The binder covers a patch that is mostly greasy in the middle and charged at the edges. The target is a DUF4926 domain-containing protein from Bacteria, and the face in question is built from its strands, with a loop of small and polar residues alongside. The binder is a 71-residue minibinder made of three helices. The third helix does most of the covering, the first reaches the loop, and the second adds little.

Target sequence: MNFKELETVVLNRDLPEHRLRQGDLGAVVHVYEPDGLEVEFVSASGKTEALVTLKSSDVRAVADGDLVAVRRLDRSA

Starting binder: QSLEERMKDFLLELMKENFGDEEDEEAREKFLEFFEENFGDIDDYDSDDVQFIIILKTKAFFRKIKRELEQ

The two are predicted to dock like this:
């Protein structure tokens, strides 16, 4: 599946090392051939939480009918 | 002040995360053009979903243009 820079994508798997989960939204910053994506994830206030290199199989495009949901990022207690 | 204008002001403040406090006229001009092209026709700026999508895309844009301007 082809993705473009600045496209919104949905994470298809957990990334616990970045405290990210399946369903989190990101935006594509850069596209690498043949199937690499650099994806930025931000908090609701716009703070960058992670900048991650993923494969295109790790994400999907946002679809009609998706709910954008709030997930609180769990910090260490 | 309109919600659109408040959103632009907020995003310009967020630009400092990528560009620092220095004024970068080229980056500001590129941002305003990007905002108009991508969000100029939005009718429902008061939707939290819409606001988050705007923020998300804009942060990626700031990262992209900073890299371009540094090359």
């Amino acid at each position: 599946m082809n993705f473009k820079e600045l496209e919104t994508v949905v994470l298809n798997r957990d990334l616990p090392e970045h405290r990210l989960r399946q369903g989190d939204l990101g935006a594509v910053v850069h596209v690498y051939e043949p199937d690499g994506l650099e994806v930025e994830f931000v908090s609701a206030s716009g703070k960058t939480e992670a900048l991650v290199t993923l494969k295109s199989s790790d994400v999907r495009a946002v679809a009609d009918g998706d709910l954008v949901a709030v997930r609180r990022l769990d910090r260490s207690a | 002040q309109s919600l659109e204008e408040r959103m632009k002001d907020f995003l310009l403040e967020l630009m400092k995360e990528n560009f620092g406090d220095e004024e970068d006229e080229e980056a500001r001009e590129k941002f305003l053009e990007f905002f108009e092209e991508n969000f100029g026709d939005i009718d429902d700026y008061d939707s939290d979903d819409v606001q988050f999508i705007i923020i998300l895309k804009t942060k990626a844009f700031f990262r992209k243009i900073k890299r371009e301007l540094e090359q």

On the target, Leu25, Gly26, Ala27 and Val42 form the greasy centre, Glu38 and Glu40 supply negative charge, and Ser43 to Thr48 make up the loop. On the binder's third helix, Phe52 and Leu56 covered the centre, while Arg63, Lys64 and Arg67 paired with Glu40, Glu5 and Glu38 of the target. Phe10 and Leu14, on the first helix, met Ser45 and Gly46 in the loop.

Everything below, structures and outcomes alike, comes from a computer model: plausible, but not tested in the lab. Each variant was compared with the template, meaning the best design so far.

## Variant 1: F61T, R63M, R67Q

For the F61T, R63M, R67Q variant, binding to the target probably deteriorated, and by a large margin. The template stayed as it was. All three positions sit on the third helix. Phe61 had covered the target's Leu6, Arg63 had paired with Glu40 while lying over Val29 and Leu51, and Arg67 had paired with Glu38. The model could not settle on a binding arrangement for the variant, so its new contacts can't be read. Losing two positive charges opposite two glutamates may well have contributed.

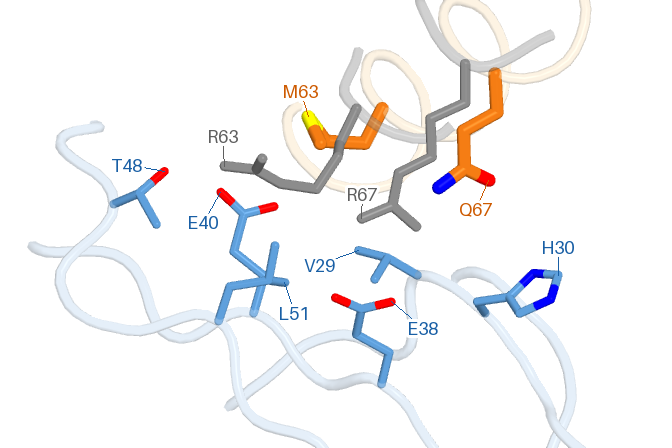
R63M and R67Q on the binder, near the target's Glu38, Glu40, Val29 and Leu51; old side chains are gray, new ones orange and target residues blue. Dashes in these pictures mark polar contacts in a single prediction; some don't hold up in repeat predictions, and the text doesn't count them.

## Variant 2: F10A, F52Y, L56V

What F10A, F52Y and L56V did together, basically, was reduce predicted binding. The template was kept. Ala10 no longer reached the target's Ser45. Tyr52 held on to Leu25 and Ala44 and gained a hydrogen bond to the backbone of Val42, but it no longer lay against that residue's side. Val56 still met Gly26 and Ala27, but lost Leu25 and Val42. A likely factor is lost greasy surface, since alanine and valine are smaller than the residues they replaced. The three edits can't be separated.

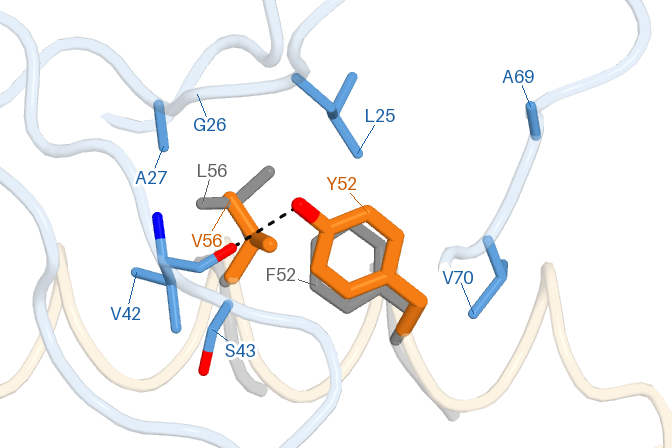
F52Y and L56V on the binder's third helix, facing the target's Leu25, Gly26, Ala27 and Val42.

## Variant 3: D46E, K57R

Looked at D46E and K57R together. Predicted call: enhances binding. This variant became the new template. Residue 46 lies in the loop before the third helix and touched nothing on the target, before or after. Residue 57, on the third helix, used its side chain to hydrogen-bond to the backbone of the target's Leu6, as lysine and again as arginine. Both edits preserve charge, and the listed contacts don't explain the gain.

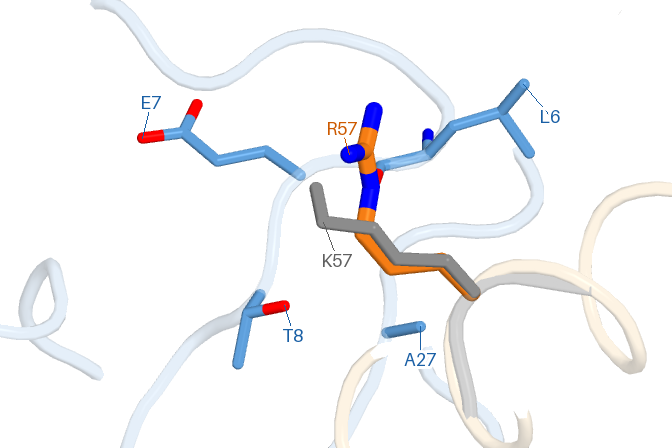
K57R on the binder, beside the target's Leu6, Glu7, Thr8 and Ala27.

## Variant 4: M7L, F10H, D49E

The M7L, F10H, D49E combination was predicted to boost affinity for the target, and all three edits were carried into the template. Phe10 had only grazed the target's Ser45. His10 lay against it and also hydrogen-bonded to its backbone. Glu49 kept the contact with Val68 that Asp49 had made, and residue 7 faced away from the target throughout. Glu17, unedited, now met the target's Lys47. A polar ring probably suits this polar loop better than a greasy one, though the edits were not tested apart.

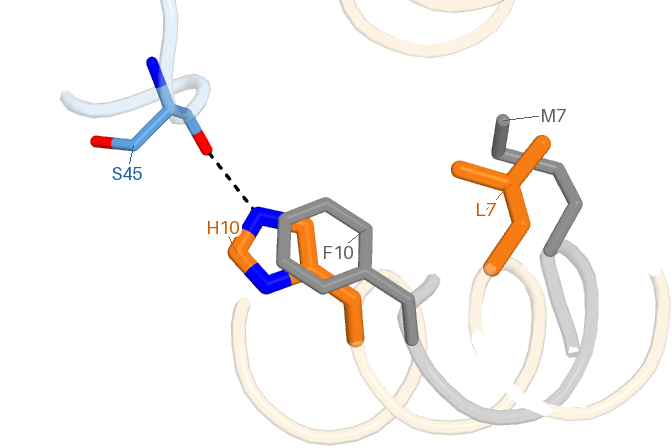
M7L and F10H on the binder's first helix, with the target's Ser45.

## Variant 5: M15L, E33Q, R63T

For the M15L, E33Q, R63T variant, we'd expect binding to be weaker than the template's, so the template stood. Residues 15 and 33 touched nothing on the target. In the template, Arg63 paired with Glu40, hydrogen-bonded to Thr48 and lay over Val29 and Leu51. Thr63 kept only Val29 and a hydrogen bond to Glu40. The binder's Lys59 picked up the charge pairing with Glu40 but let go of Gly46, and Glu17 lost Lys47. Threonine is shorter and uncharged, which could account for part of the drop.

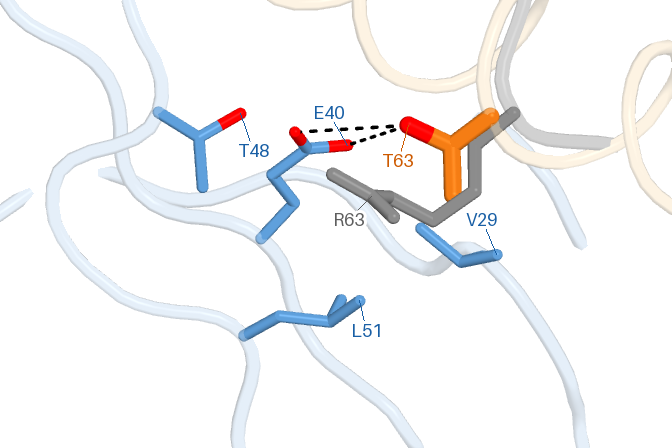
R63T on the binder, near the target's Val29, Glu40, Thr48 and Leu51.

## Variant 6: L56I, K59S

Introduced into the binder, L56I and K59S gave a predicted affinity that was badly compromised. Neither was kept. Ile56 still met Leu25, Gly26 and Ala27 but no longer Val42. Lys59 had lain along Val42 and Gly46, whereas Ser59 made a hydrogen bond to Glu40 instead. Phe52 also lost Val42, and His10 and Glu17 lost their packing in the loop. Serine is too short to replace lysine's long chain, a probable part of the loss.

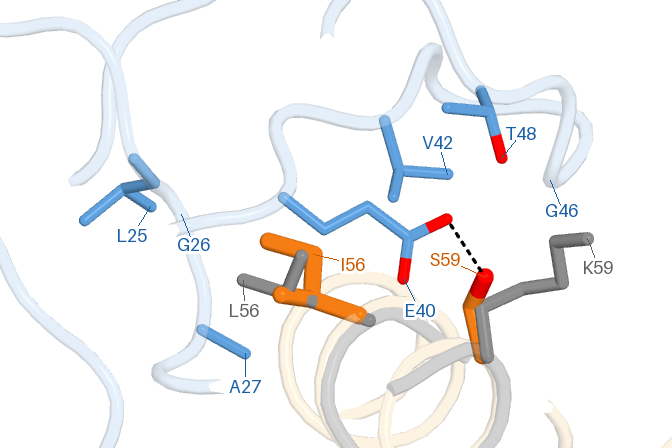
L56I and K59S on the binder, near the target's Leu25, Val42, Glu40 and Gly46.

## Variant 7: E13G, I42E, R63T

For the E13G, I42E, R63T variant, binding to the target probably deteriorated, and the template was unchanged. Residues 13 and 42 had no contact with the target in either form. Thr63 again kept Val29 and a hydrogen bond to Glu40 while losing Leu51 and Thr48. Lys59 again turned to Glu40 and left Gly46. The lost arginine contacts are a reasonable suspect, but the other two edits could have acted through the binder's own fold.

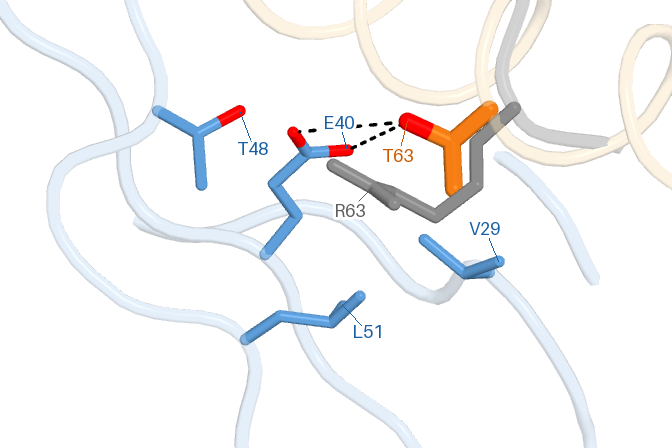
R63T on the binder, near the target's Val29, Glu40, Thr48 and Leu51, in the variant that also carried E13G and I42E.

## Variant 8: M15L, D43L

What M15L and D43L did, basically, was reduce predicted binding, and heavily. The template stayed. Neither residue 15, on the first helix, nor residue 43, in the loop before the third, touched the target before or after. Lys59 even gained a charge pairing with Glu40 and a hydrogen bond to the backbone of Gly46, while Glu17 lost Lys47. The contacts don't explain so large a fall.

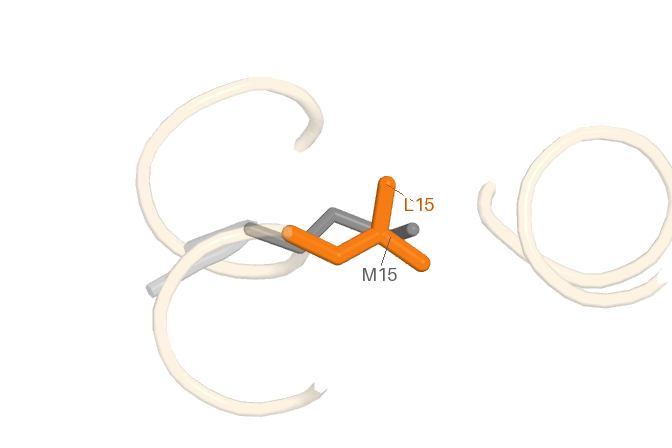
M15L on the binder's first helix, with no target residue close enough to be drawn.

## Variant 9: D24L, D48P, R63T

Looked at D24L, D48P and R63T. Predicted call: does next to nothing to binding. With no gain, the template was retained. Residues 24 and 48 made no contact with the target in either form. At residue 63 the changes matched those in variants 5 and 7, including the switch by Lys59 to Glu40. So the same lost contacts came with a different outcome. Either they cost little by themselves, or the other two edits made up for them; this variant can't say which.

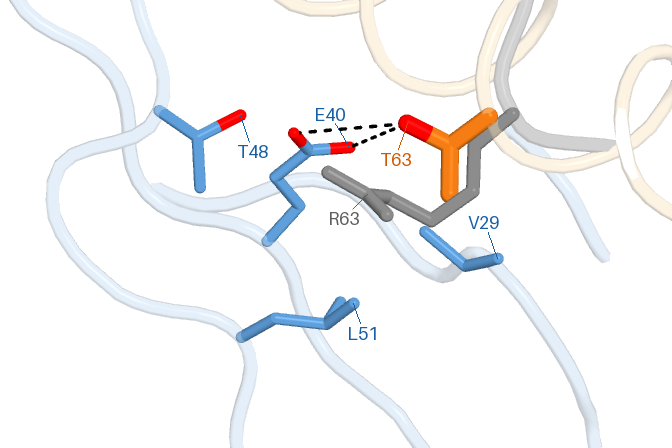
R63T on the binder, near the target's Val29, Glu40, Thr48 and Leu51, in the variant that also carried D24L and D48P.

## Variant 10: E4K, R63T

The E4K, R63T pair was predicted to compromise affinity for the target, and the template held. Residue 4, near the start of the first helix, had no contact with the target as glutamate or as lysine. Thr63 behaved as before, giving up Leu51, Thr48 and the full charge pairing with Glu40. E4K reverses a charge away from the interface, and whether that mattered can't be told from the contacts.

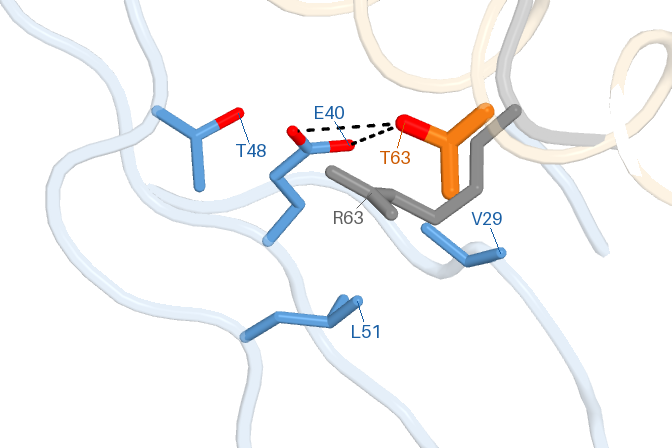
R63T on the binder, near the target's Val29, Glu40, Thr48 and Leu51, in the variant that also carried E4K.

## Variant 11: R63T, I65L

For the R63T, I65L variant, we'd expect binding to be weaker than the template's. Nothing was carried forward. Residue 65 is on the third helix but did not touch the target. Thr63 made its usual reduced set of contacts, and Lys59 moved from Gly46 to Glu40. This time Glu17 kept hold of Lys47, so losing that contact isn't needed for a drop.

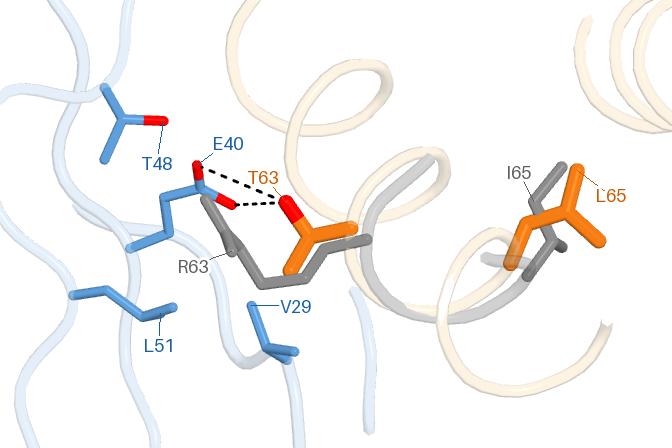
R63T and I65L on the binder's third helix, near the target's Val29, Glu40, Thr48 and Leu51.

## Variant 12: K30R, R63T

Introduced into the binder, K30R and R63T gave a predicted affinity that was compromised, and the template remained in place. Residue 30, on the second helix, stayed clear of the target and kept its positive charge. That makes it natural to look to Thr63, which again lacked arginine's reach and charge, though the pairing doesn't prove it.

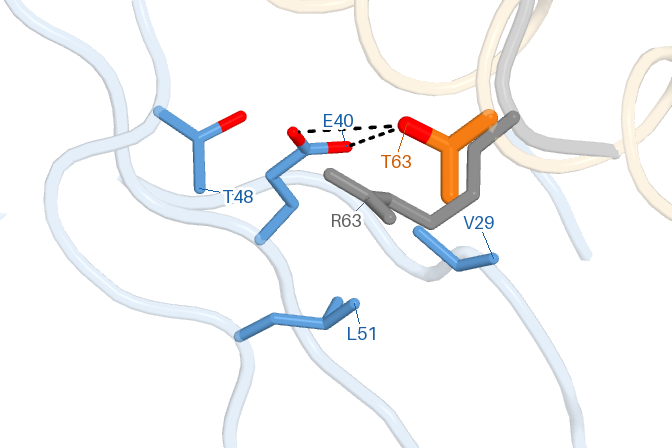
R63T on the binder, near the target's Val29, Glu40, Thr48 and Leu51, in the variant that also carried K30R.

## Variant 13: E17Y, R67K

For the E17Y, R67K variant, binding to the target probably deteriorated sharply, and the template stood. Glu17 had rested against the target's Lys47, but Tyr17 had no lasting contact. Arg67 had paired with Glu38, whereas Lys67 merely brushed Glu38 and His30. Tyrosine has no negative charge to offer a lysine, which may be part of the story.

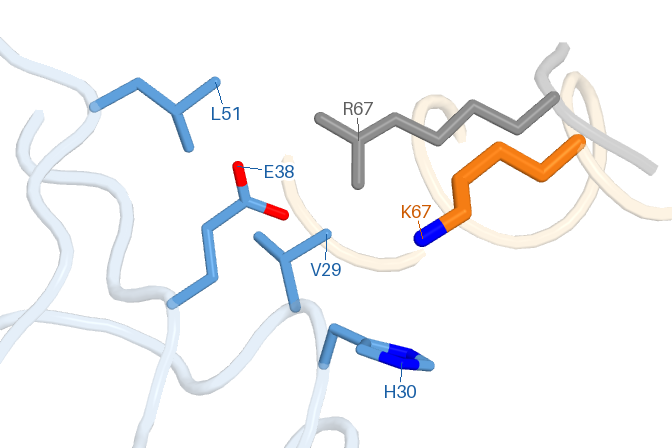
R67K on the binder, near the target's Glu38, His30, Val29 and Leu51.

## Variant 14: L14Y, K59G

What L14Y and K59G did, basically, was reduce predicted binding by a wide margin. Neither entered the template. Leu14 had sat against Gly46, and Lys59 had lain over Val42 and Gly46. The model gave no dependable placement for the variant, so the new contacts are unknown. Glycine has no side chain to cover anything, a plausible contributor.

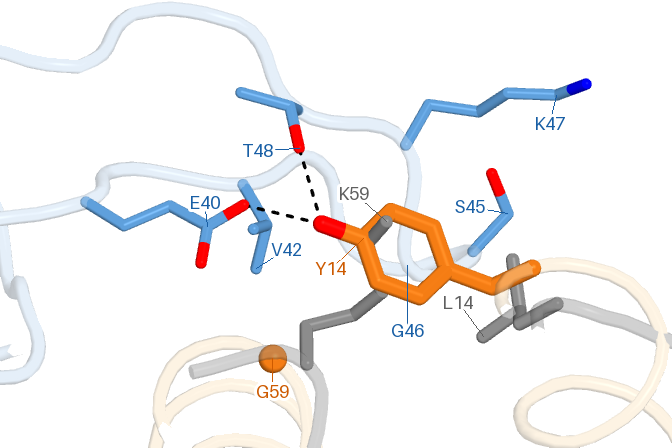
L14Y and K59G on the binder, near the target's Val42, Ser45, Gly46 and Lys47.

## Variant 15: F52T, I53V, F61I

Looked at F52T, I53V and F61I. Predicted call: reduces binding, strongly. The template was kept. Phe52 had covered Leu25, Val42 and Ala44, Phe61 had covered Leu6, and Ile53 had only skimmed Thr8 and Leu25. Once more the model found no trustworthy arrangement. Taking away two aromatic rings from greasy contacts probably hurt, but the shares can't be divided.

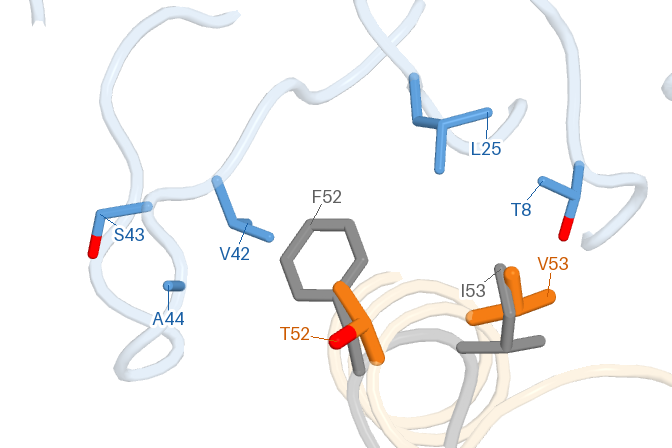
F52T and I53V on the binder, facing the target's Leu25, Val42, Ala44 and Thr8.

## Variant 16: E17A, R63S, K64D

The E17A, R63S, K64D combination was predicted to compromise affinity for the target severely, leaving the template untouched. Glu17 had met Lys47, Arg63 had paired with Glu40, and Lys64 had paired with Glu5. No reliable pose emerged for the variant. Asp64 would put a negative charge where a positive one had faced Glu5, so repulsion is a fair guess.

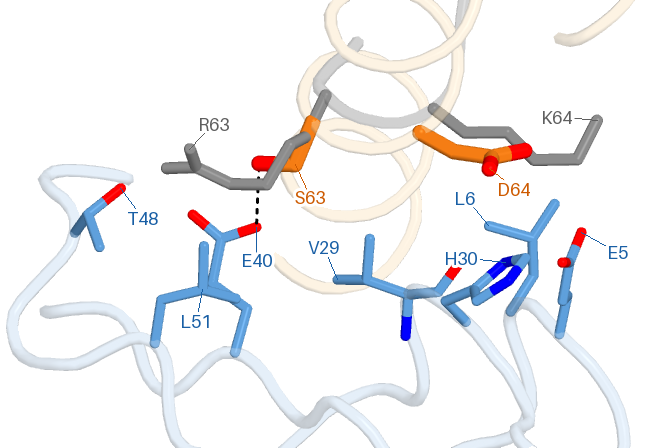
R63S and K64D on the binder, near the target's Glu5, Glu40, Val29 and Leu51.

## Variant 17: E49Q, K59I, R67K

For the E49Q, K59I, R67K variant, we'd expect binding to be far weaker than the template's, which was kept. Gln49 still met Val68, and Lys67 still paired with Glu38. Ile59 lay against Val42 and Glu40 but lost Gly46, and His10 and Glu17 lost their packing in the loop. An uncharged isoleucine beside Glu40 is a poor match, which may have added to the loss.

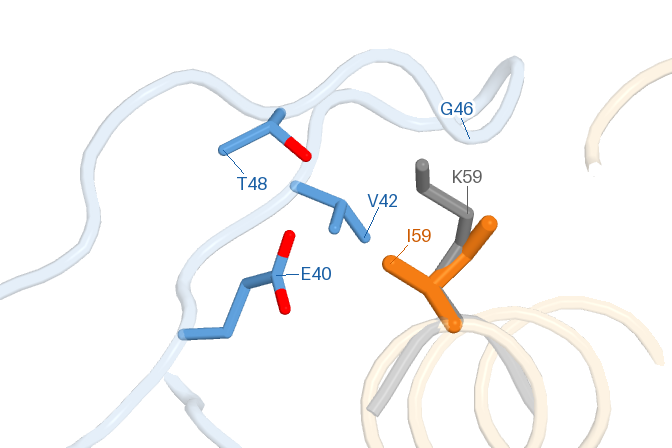
K59I on the binder, near the target's Glu40, Val42, Gly46 and Thr48.

## Variant 18: L14Y, R67K

Introduced into the binder, L14Y and R67K gave a predicted affinity that was greatly compromised, so the template did not change. Lys67 kept its pairing with Glu38. Tyr14 only skimmed Ser45 and Gly46, His10 lost all its contact with Ser45, and Glu17 lost Lys47. The bulkier tyrosine may have disturbed the first helix's fit against the loop.

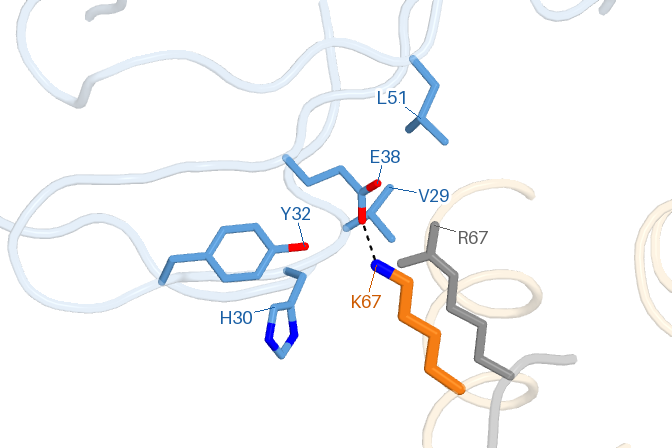
R67K on the binder, near the target's Glu38, His30, Val29 and Leu51.

## The design that came out ahead

The best design overall was variant 4, which carries D46E, K57R, M7L, F10H and D49E relative to the start. It was predicted to bind better than the starting design, with a confidently modelled interface.

Final binder: QSLEERLKDHLLELMKENFGDEEDEEAREKFLEFFEENFGDIDDYESDEVQFIIILRTKAFFRKIKRELEQ

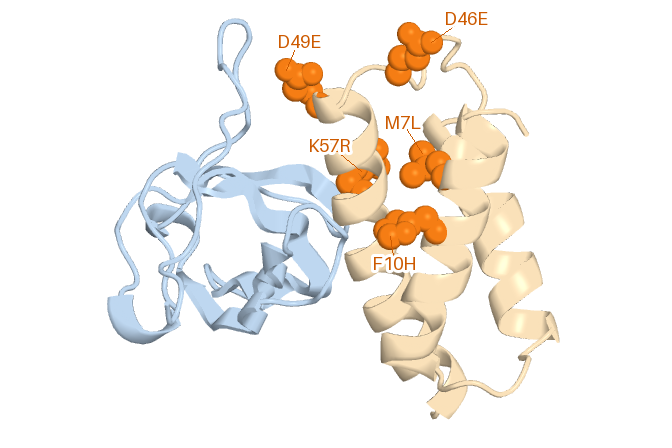
The whole final complex, with the target in pale blue, the binder in pale orange and the side chains that differ from the start as orange spheres.

## What this target wants from a binder

The predictions favor a third helix that is greasy in the middle and positive toward its end. Phe52 and Leu56 should stay large and greasy to cover the target's Leu25 and Val42; tyrosine or threonine at 52, and valine or isoleucine at 56, all appeared in weaker variants. Phe61 over Leu6 looks worth keeping too, since both variants that changed it fell far behind.

Positive charge belongs opposite the target's glutamates. Lys64 suits Glu5, and Arg67 suits Glu38. Lysine at 67 could keep that pairing, yet every variant carrying it did much worse, always with other edits. Arg63 is the safer choice near Glu40, although threonine there once came out level. Lys59 seems to need both its length and its charge: serine, glycine and isoleucine all came with large losses.

Against the loop, the predictions favor a polar His10 at Ser45, a compact Leu14 at Gly46 and a negative Glu17 near Lys47. Arg57 can reach the backbone of Leu6, as lysine also did, and residue 49 tolerated a change from aspartate to glutamate beside Val68.

What to avoid is shrinking the greasy centre, removing or reversing the positive charges, and crowding Gly46 with a bulky ring. Edits away from the interface deserve care as well: M15L with D43L touched nothing on the target and still came with a large predicted loss. Most edits were tried in company, so these are leanings rather than rules.